The binder covers a surface of the transcriptional regulator MraZ, from a Spirochaetales bacterium, where helices and loops meet a few strands. Aromatic and aliphatic side chains lie together there, with charged residues around them. The starting design is a 64-residue minibinder with three helices, the first of which lies along this surface. All structures and binding effects described here are model predictions, and experiments might show otherwise.

Target sequence: MLTGEYRAALDEKGRILIPTKLRTEIQGETMVLTKGPDRCLWLFSSPRWEVFSRTVQESVGMFSPRDLMIQRRIIGSALEVEIDKAGRIGVSALLREHAGLLKDCIVVGIRNFLELWDEQTYTAYQKLADEQMPDLVQNLTIPWPKE

Starting binder sequence: SPNRPLTEEEEVALTIAIFLVRFFRREGLSDEEIEDEMERFLESGNLDPDFAADIRKFYKELMR

Structure prediction before any mutation:
Amino acid sequence: MLTGEYRAALDEKGRILIPTKLRTEIQGETMVLTKGPDRCLWLFSSPRWEVFSRTVQESVGMFSPRDLMIQRRIIGSALEVEIDKAGRIGVSALLREHAGLLKDCIVVGIRNFLELWDEQTYTAYQKLADEQMPDLVQNLTIPWPKE
Amino acid sequence: SPNRPLTEEEEVALTIAIFLVRFFRREGLSDEEIEDEMERFLESGNLDPDFAADIRKFYKELMR
Repeated sequence: MLTGEYRAALDEKGRILIPTKLRTEIQGETMVLTKGPDRCLWLFSSPRWEVFSRTVQESVGMFSPRDLMIQRRIIGSALEVEIDKAGRIGVSALLREHAGLLKDCIVVGIRNFLELWDEQTYTAYQKLADEQMPDLVQNLTIPWPKE
Repeated sequence: SPNRPLTEEEEVALTIAIFLVRFFRREGLSDEEIEDEMERFLESGNLDPDFAADIRKFYKELMR
């Protein structure tokens, strides 16, 4: 189970190091990077992406503008990435623009996927998240279940 | 048991609920509008009823 908040740097080639603790929980070296629901990115292992994306595709109708927006956001933005020997992934310019990534980033382990944030954006998001989803957000950042 | 590990199906249901609630809030929908959209999503899919119930349980917890 992925957990924890980690500082990371985006290098001049657009690569970010996946924290060692999170890498030991990830099986394989091919992953999928997509736009998150906020100004962030979501990173899945290939098996988790396959289940998640299939469920979204099967559940989304054809006649709602929001359904099409969801499909475009999740499926249409997804890119396969590889973790290199140093433990880094490349983040495309389009995905960096979506999340507003600068040098200082935060990587968050959330059970079965990672979130990638610009540090300043993440600080603002934490304030908003405490106002909107206090109980379950706490559970997502702590190993579950307890006892 | 309230503290048991989630099954793989429950983990996917939670992930979908997290994405959609956060996405709709970012789009500016009210809680009432989000509930309407979530129920439409659950009704329009070919989801197993138990899986849909898991998504419903999780999205309602997210919105408390």

Each mutant is built on the running best, initially the starting design, and every change is to the binder.

Against the target, the D31S/M63L mutant is predicted to perform better than the running best. Neither position, in helices 2 and 3 respectively, holds a steady contact before or after. Elsewhere, binder I16, F19 and F23 gain packing against target V56, R73 and P37, while binder S44 and F51 lose contacts. The benefit may be indirect, through the seating of helix 1. Both changes are carried forward.

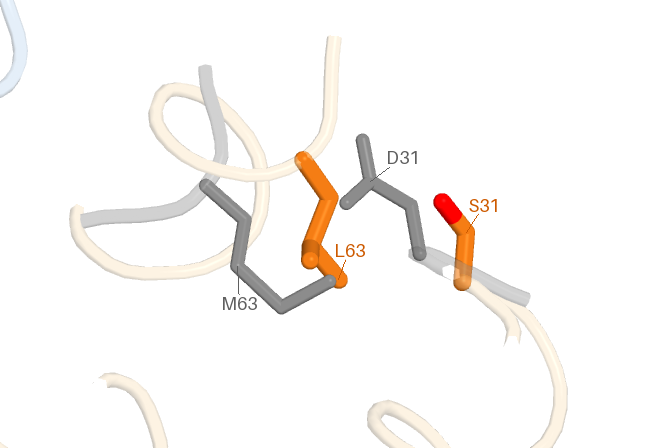
D31S and M63L, with no target residue near enough to draw; close-ups show old side chains in gray, new ones in orange and target residues in blue. Each close-up shows one of several predicted models, with close polar atoms joined by dashes; only those that persist from model to model count as bonds in the text.

The L14E/L29F mutant's affinity is estimated to be far lower than that of the running best. In helix 1, L14 only grazes target R111, whereas E14 forms a salt bridge with it. Loop position 29 rests on target R66 with either side chain. However, the binder shifts, its E11 trades target R111 for R48, and its V12 and I16 lose some packing. A new ion pair need not pay for such rearrangement, and the mutant is set aside.

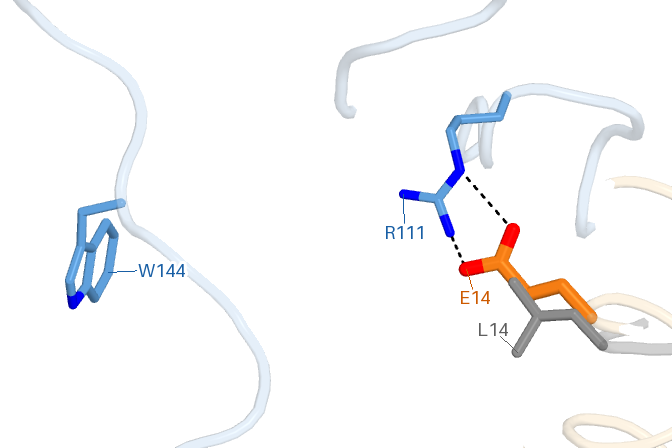
L14E beside target R111 and W144.

When F19K/R25I/E33D/F58W is introduced, the modelled complex is much weaker, and the binder cannot be placed with confidence. Binder R25 and E33 made only marginal contacts, and F58 lay against target N139. F19, however, occupied a pocket formed by target G36, P37, W42, R73 and I74. Putting a charged lysine into that largely nonpolar space is the likeliest cause, although four simultaneous changes prevent a firm assignment.

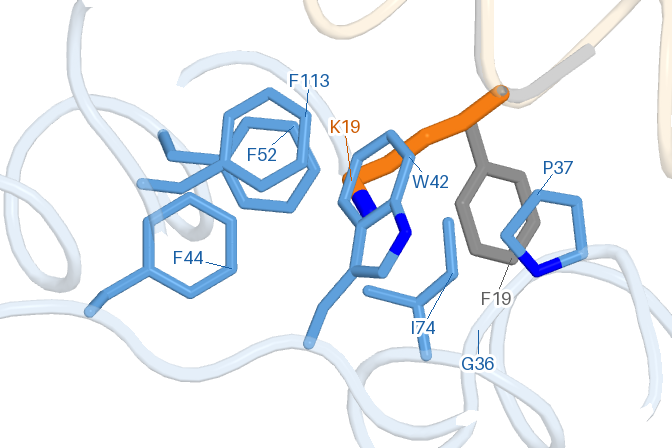
F19K laid onto the earlier design's pose, among target residues including P37, W42, F52 and I74.

Once F19Y/R22M/F23Y/R25V is in the sequence, affinity is expected to be about unchanged. Y19 keeps the pocket contacts and adds hydrogen bonds to target R73 and the backbone of K35 and G36. Meanwhile, M22 gives up the arginine's salt bridges to target D38 and E115, Y23 loses target P37 and M69, and V25 makes no lasting contact. The pose shifts, and gains and losses may cancel. The running best stands.

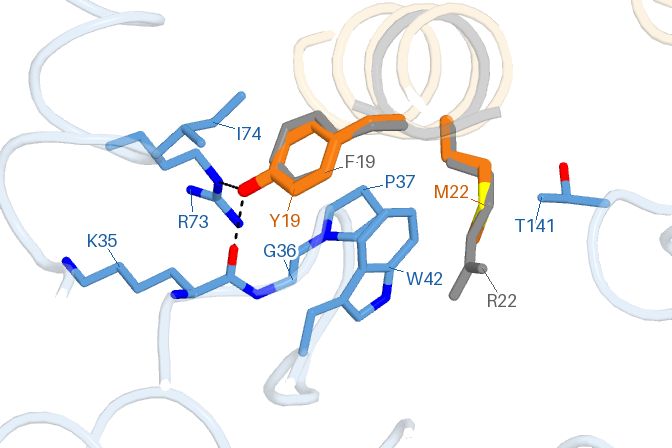
F19Y and R22M with target residues including K35, G36, P37, W42 and R73.

The R26N mutant is predicted to perform on par with the running best. Binder R26, in helix 1, merely brushes target P37, D38 and R39. Asparagine hydrogen-bonds to D38 and the backbone of P37, but such bonds may do little more than replace those made with water. The change is not kept.

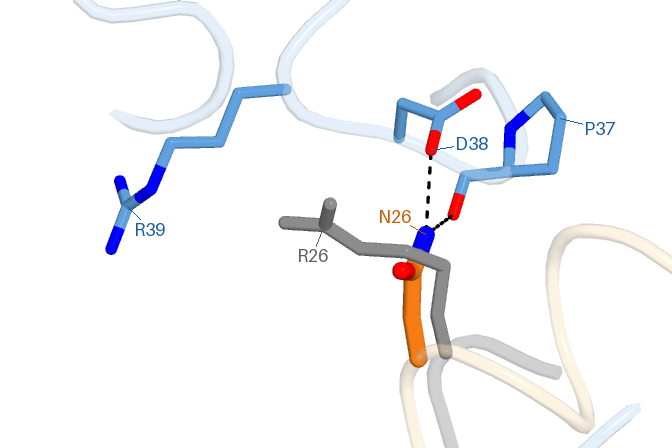
R26N beside target P37, D38 and R39.

For L14V/F19S/R22L/R26Q, estimated affinity is far below that of the running best, and no reliable pose emerges. Binder positions 14 and 26 had only slight contacts. Serine is much too small to fill the space of F19, and leucine cannot reproduce the salt bridges of R22. Since an earlier mutant tolerated losing those bridges, the missing ring is the stronger suspect.

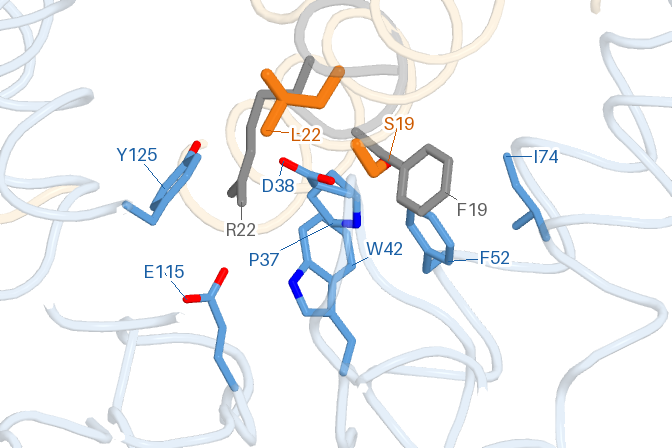
F19S and R22L with target residues including P37, D38, W42 and E115.

When V12A/F19W/R25K/L47F is introduced, the predicted complex is tighter. W19 retains the phenylalanine's contacts, reaches target I70 and hydrogen-bonds to the backbone of target K35. An indole suits this pocket by combining a broad nonpolar face with an NH donor. Binder A12 still meets target V51 and T55, K25 has no steady partner, and loop residue F47 just reaches target S59. Tryptophan is a plausible source of the gain, but it is not tested alone. All four changes enter the running best.

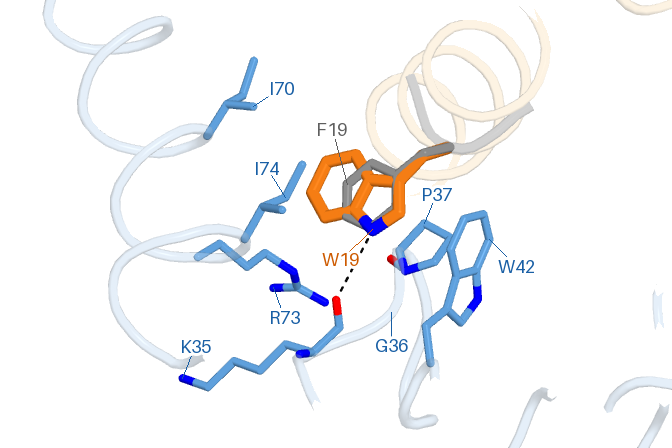
F19W among target K35, G36, P37, W42, I70, R73 and I74.

With S1D/E9K/F41D/E61L in the sequence, affinity is expected to be lower. Reversing the charge at binder position 9 removes a salt bridge to target R54, leaving lysine against target T55. In helix 2, F41 lay on target S59, whereas D41 pairs with target R66. Positions 1 and 61 make no steady contact in either form. The binder shifts, and the new ion pair apparently fails to offset the losses.

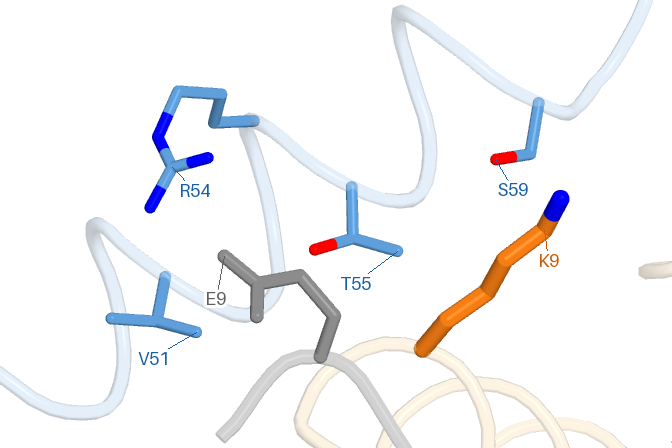
E9K near target V51, R54, T55 and S59.

Against the target, A12T/E37D is predicted to perform worse than the running best. Binder T12 meets target V51 and T55 just as alanine did. In helix 2, D37 keeps the salt bridge to target R66 and no longer sits near the like charge of target D67. These contacts do not explain the decline. Both new residues favor helices less than those they replace, which may contribute.

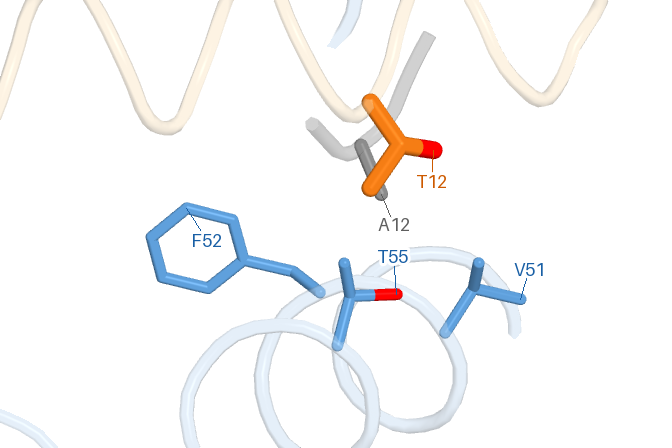
A12T against target V51, F52 and T55.

The K57E mutant's affinity is estimated to be close to that of the running best. Binder K57, in helix 3, has no regular partner, and glutamate only skims target T141. Charge seems to matter little at this peripheral position, and lysine stays.

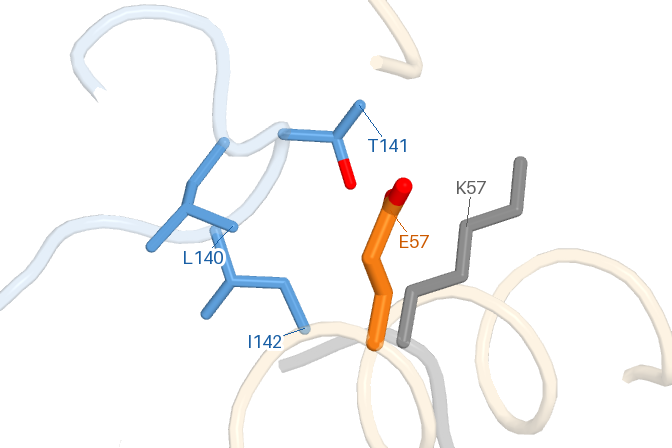
K57E near target L140, T141 and I142.

When I16W/W19V/F23L/F58Y is introduced, the modelled complex is much weaker, with no trustworthy placement of the binder. Binder I16 had fitted against target F52, T55 and V56, where tryptophan may be too bulky. Valine removes the ring and hydrogen bond of W19, and leucine replaces the ring of F23, which covered target P37, M69, I70 and R73. Binder F58 had touched target I142. With three central residues altered, the blame cannot be divided.

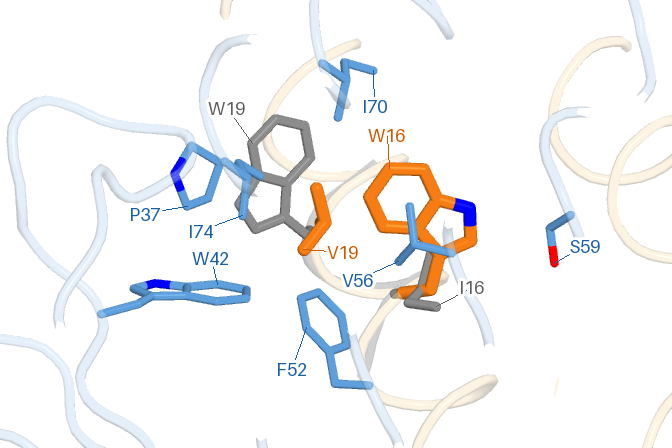
W19V and I16W with target residues including W42, F52, V56 and I74.

Once E61Q is in the sequence, affinity is expected to be lower. Neither side chain at this helix 3 position contacts the target steadily, yet the pose moves. Binder A12 leaves target V51 and T55, and I16 leaves target V56, while L14 and I18 gain contacts. The effect appears indirect.

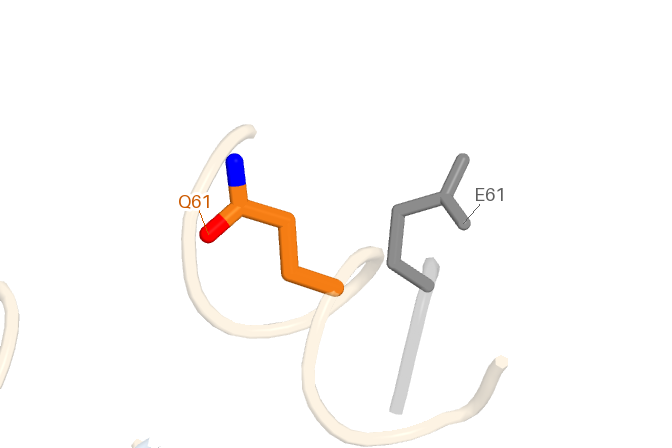
E61Q, with the old binder laid onto the new pose and no target residue near enough to draw.

The E61R mutant is also predicted to perform worse than the running best. Arginine makes glancing contact with target W144 and P145, but the binder again moves, and its F23 and F24 lose target I70. Glutamate may help maintain the binder's shape or charge balance, though the contacts do not establish this. E61 is retained.

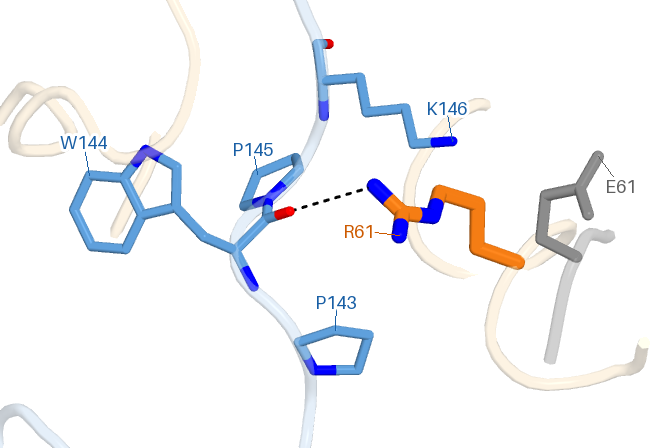
E61R near target P143, W144, P145 and K146, with the old binder laid onto the new pose.

For T15F/I16H/L29F/E61D, estimated affinity is far lower than that of the running best. Binder T15 nestled against target W42, F52 and F113. Phenylalanine keeps only F113 of these, meeting target R111, N112 and W144 instead. H16 retains target V56 and hydrogen-bonds to S59, but loses F52 and T55. Binder F29 still rests on target R66, and D61 has no partner. Losing the close fit around target F52 plausibly outweighs the new contacts, although L29F has now appeared in two poor mutants.

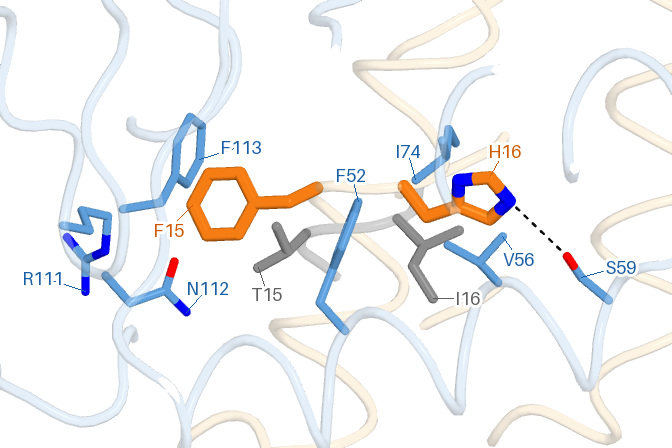
T15F and I16H with target residues including F52, V56, S59, R111 and F113.

When S44I is introduced, the predicted complex is tighter. At this helix 2 position, serine and isoleucine both lie against target S59. The larger, nonpolar side chain probably buries more surface there. This single change is carried forward.

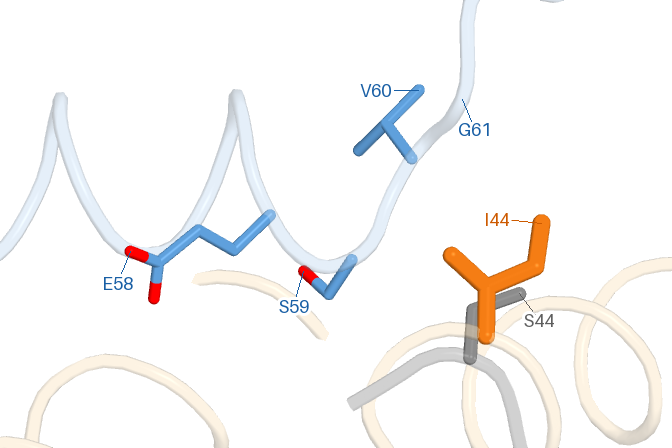
S44I beside target E58, S59, V60 and G61.

With R64Q in the sequence, affinity is expected to be essentially unchanged. The binder's terminal residue makes no steady contact in either form, consistent with its charge contributing little. Arginine stays.

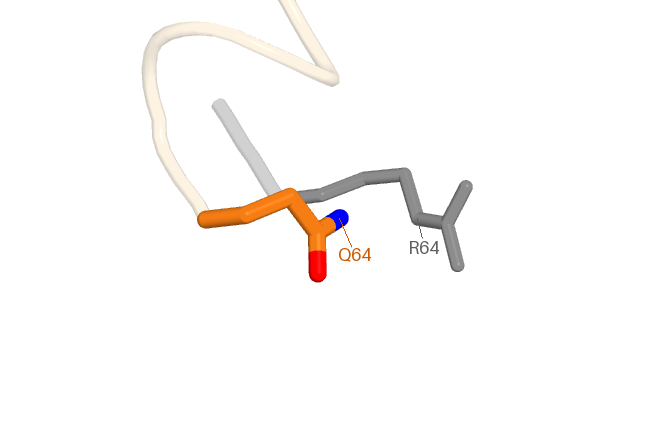
R64Q, with no target residue near enough to draw.

Against the target, I18L/E27Q is predicted to perform on par with the running best. In helix 1, L18 loses the isoleucine's contact with target W144, while position 27 grazes target M69 either way. The W144 contact seems dispensable, and neither change is adopted.

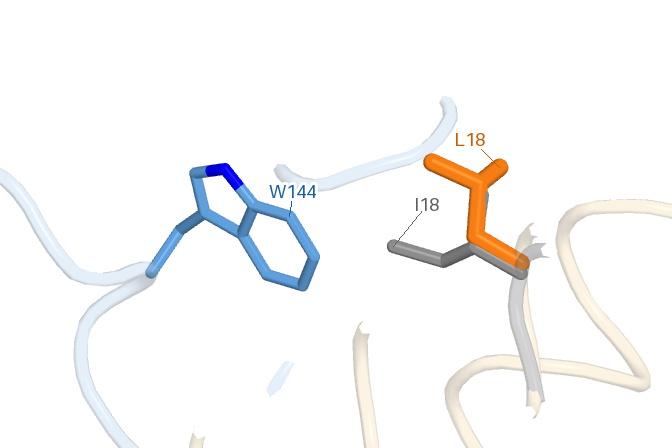
I18L near target W144.

The S1V/N3W/W19L/R26H mutant's affinity is estimated to be far lower than that of the running best. Binder position 1 remains free, W3 adds packing against target W144, P145 and K146, and H26 loosens the contact with target D38. L19 keeps only target W42 and I74, losing the rest of the pocket and the backbone hydrogen bond. Binder E11 also loses its salt bridge to target R48. Added contact at the edge apparently cannot compensate for an underfilled center.

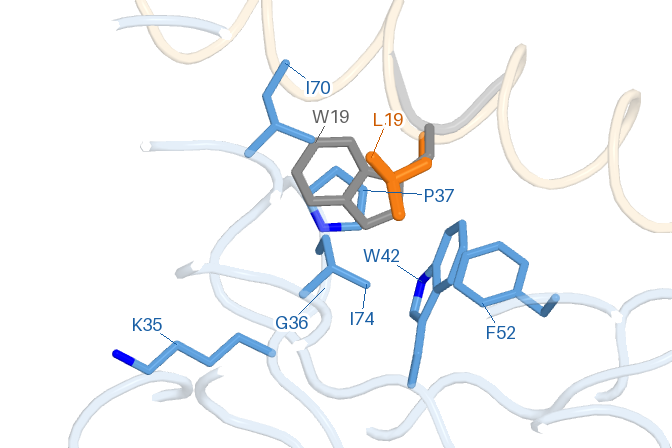
W19L among target residues including K35, P37, W42, I70 and I74.

The best design overall therefore carries V12A/F19W/R25K/D31S/S44I/L47F/M63L. Its interface is modelled with confidence, and it is predicted to bind far better than the starting design.

Final binder sequence: SPNRPLTEEEEAALTIAIWLVRFFKREGLSSEEIEDEMERFLEIGNFDPDFAADIRKFYKELLR

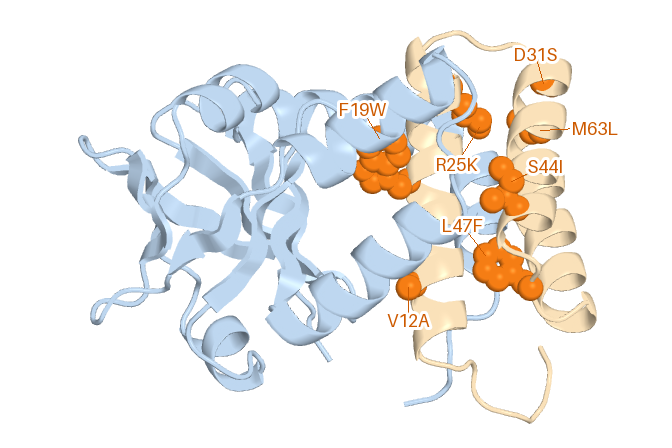
The final complex, with the target in pale blue, the binder in pale orange and side chains that differ from the start as orange spheres.

For this target, the predictions favor a helix that places a large aromatic residue at binder position 19, in the pocket around target P37, W42 and I74. The best design has tryptophan there, which also bonds to the backbone of target K35. Phenylalanine and tyrosine are accommodated, whereas every mutant with a nonaromatic residue there fares far worse, always alongside other changes. Around this anchor, the favored design has compact A12, T15 and I16 along the target helix bearing V51, F52 and T55, aromatic F23 and F24 over target I70, and nonpolar I44 against target S59. At the rim, binder E9, E11 and E37 complement target R54, R48 and R66, while binder R22 and R40 meet target acidic residues.

The predictions argue against bulky rings at binder positions 15 and 16, and against replacing E61 despite its lack of direct contact. They give little reward for extra hydrogen bonds or salt bridges at the edge, especially when central packing is lost.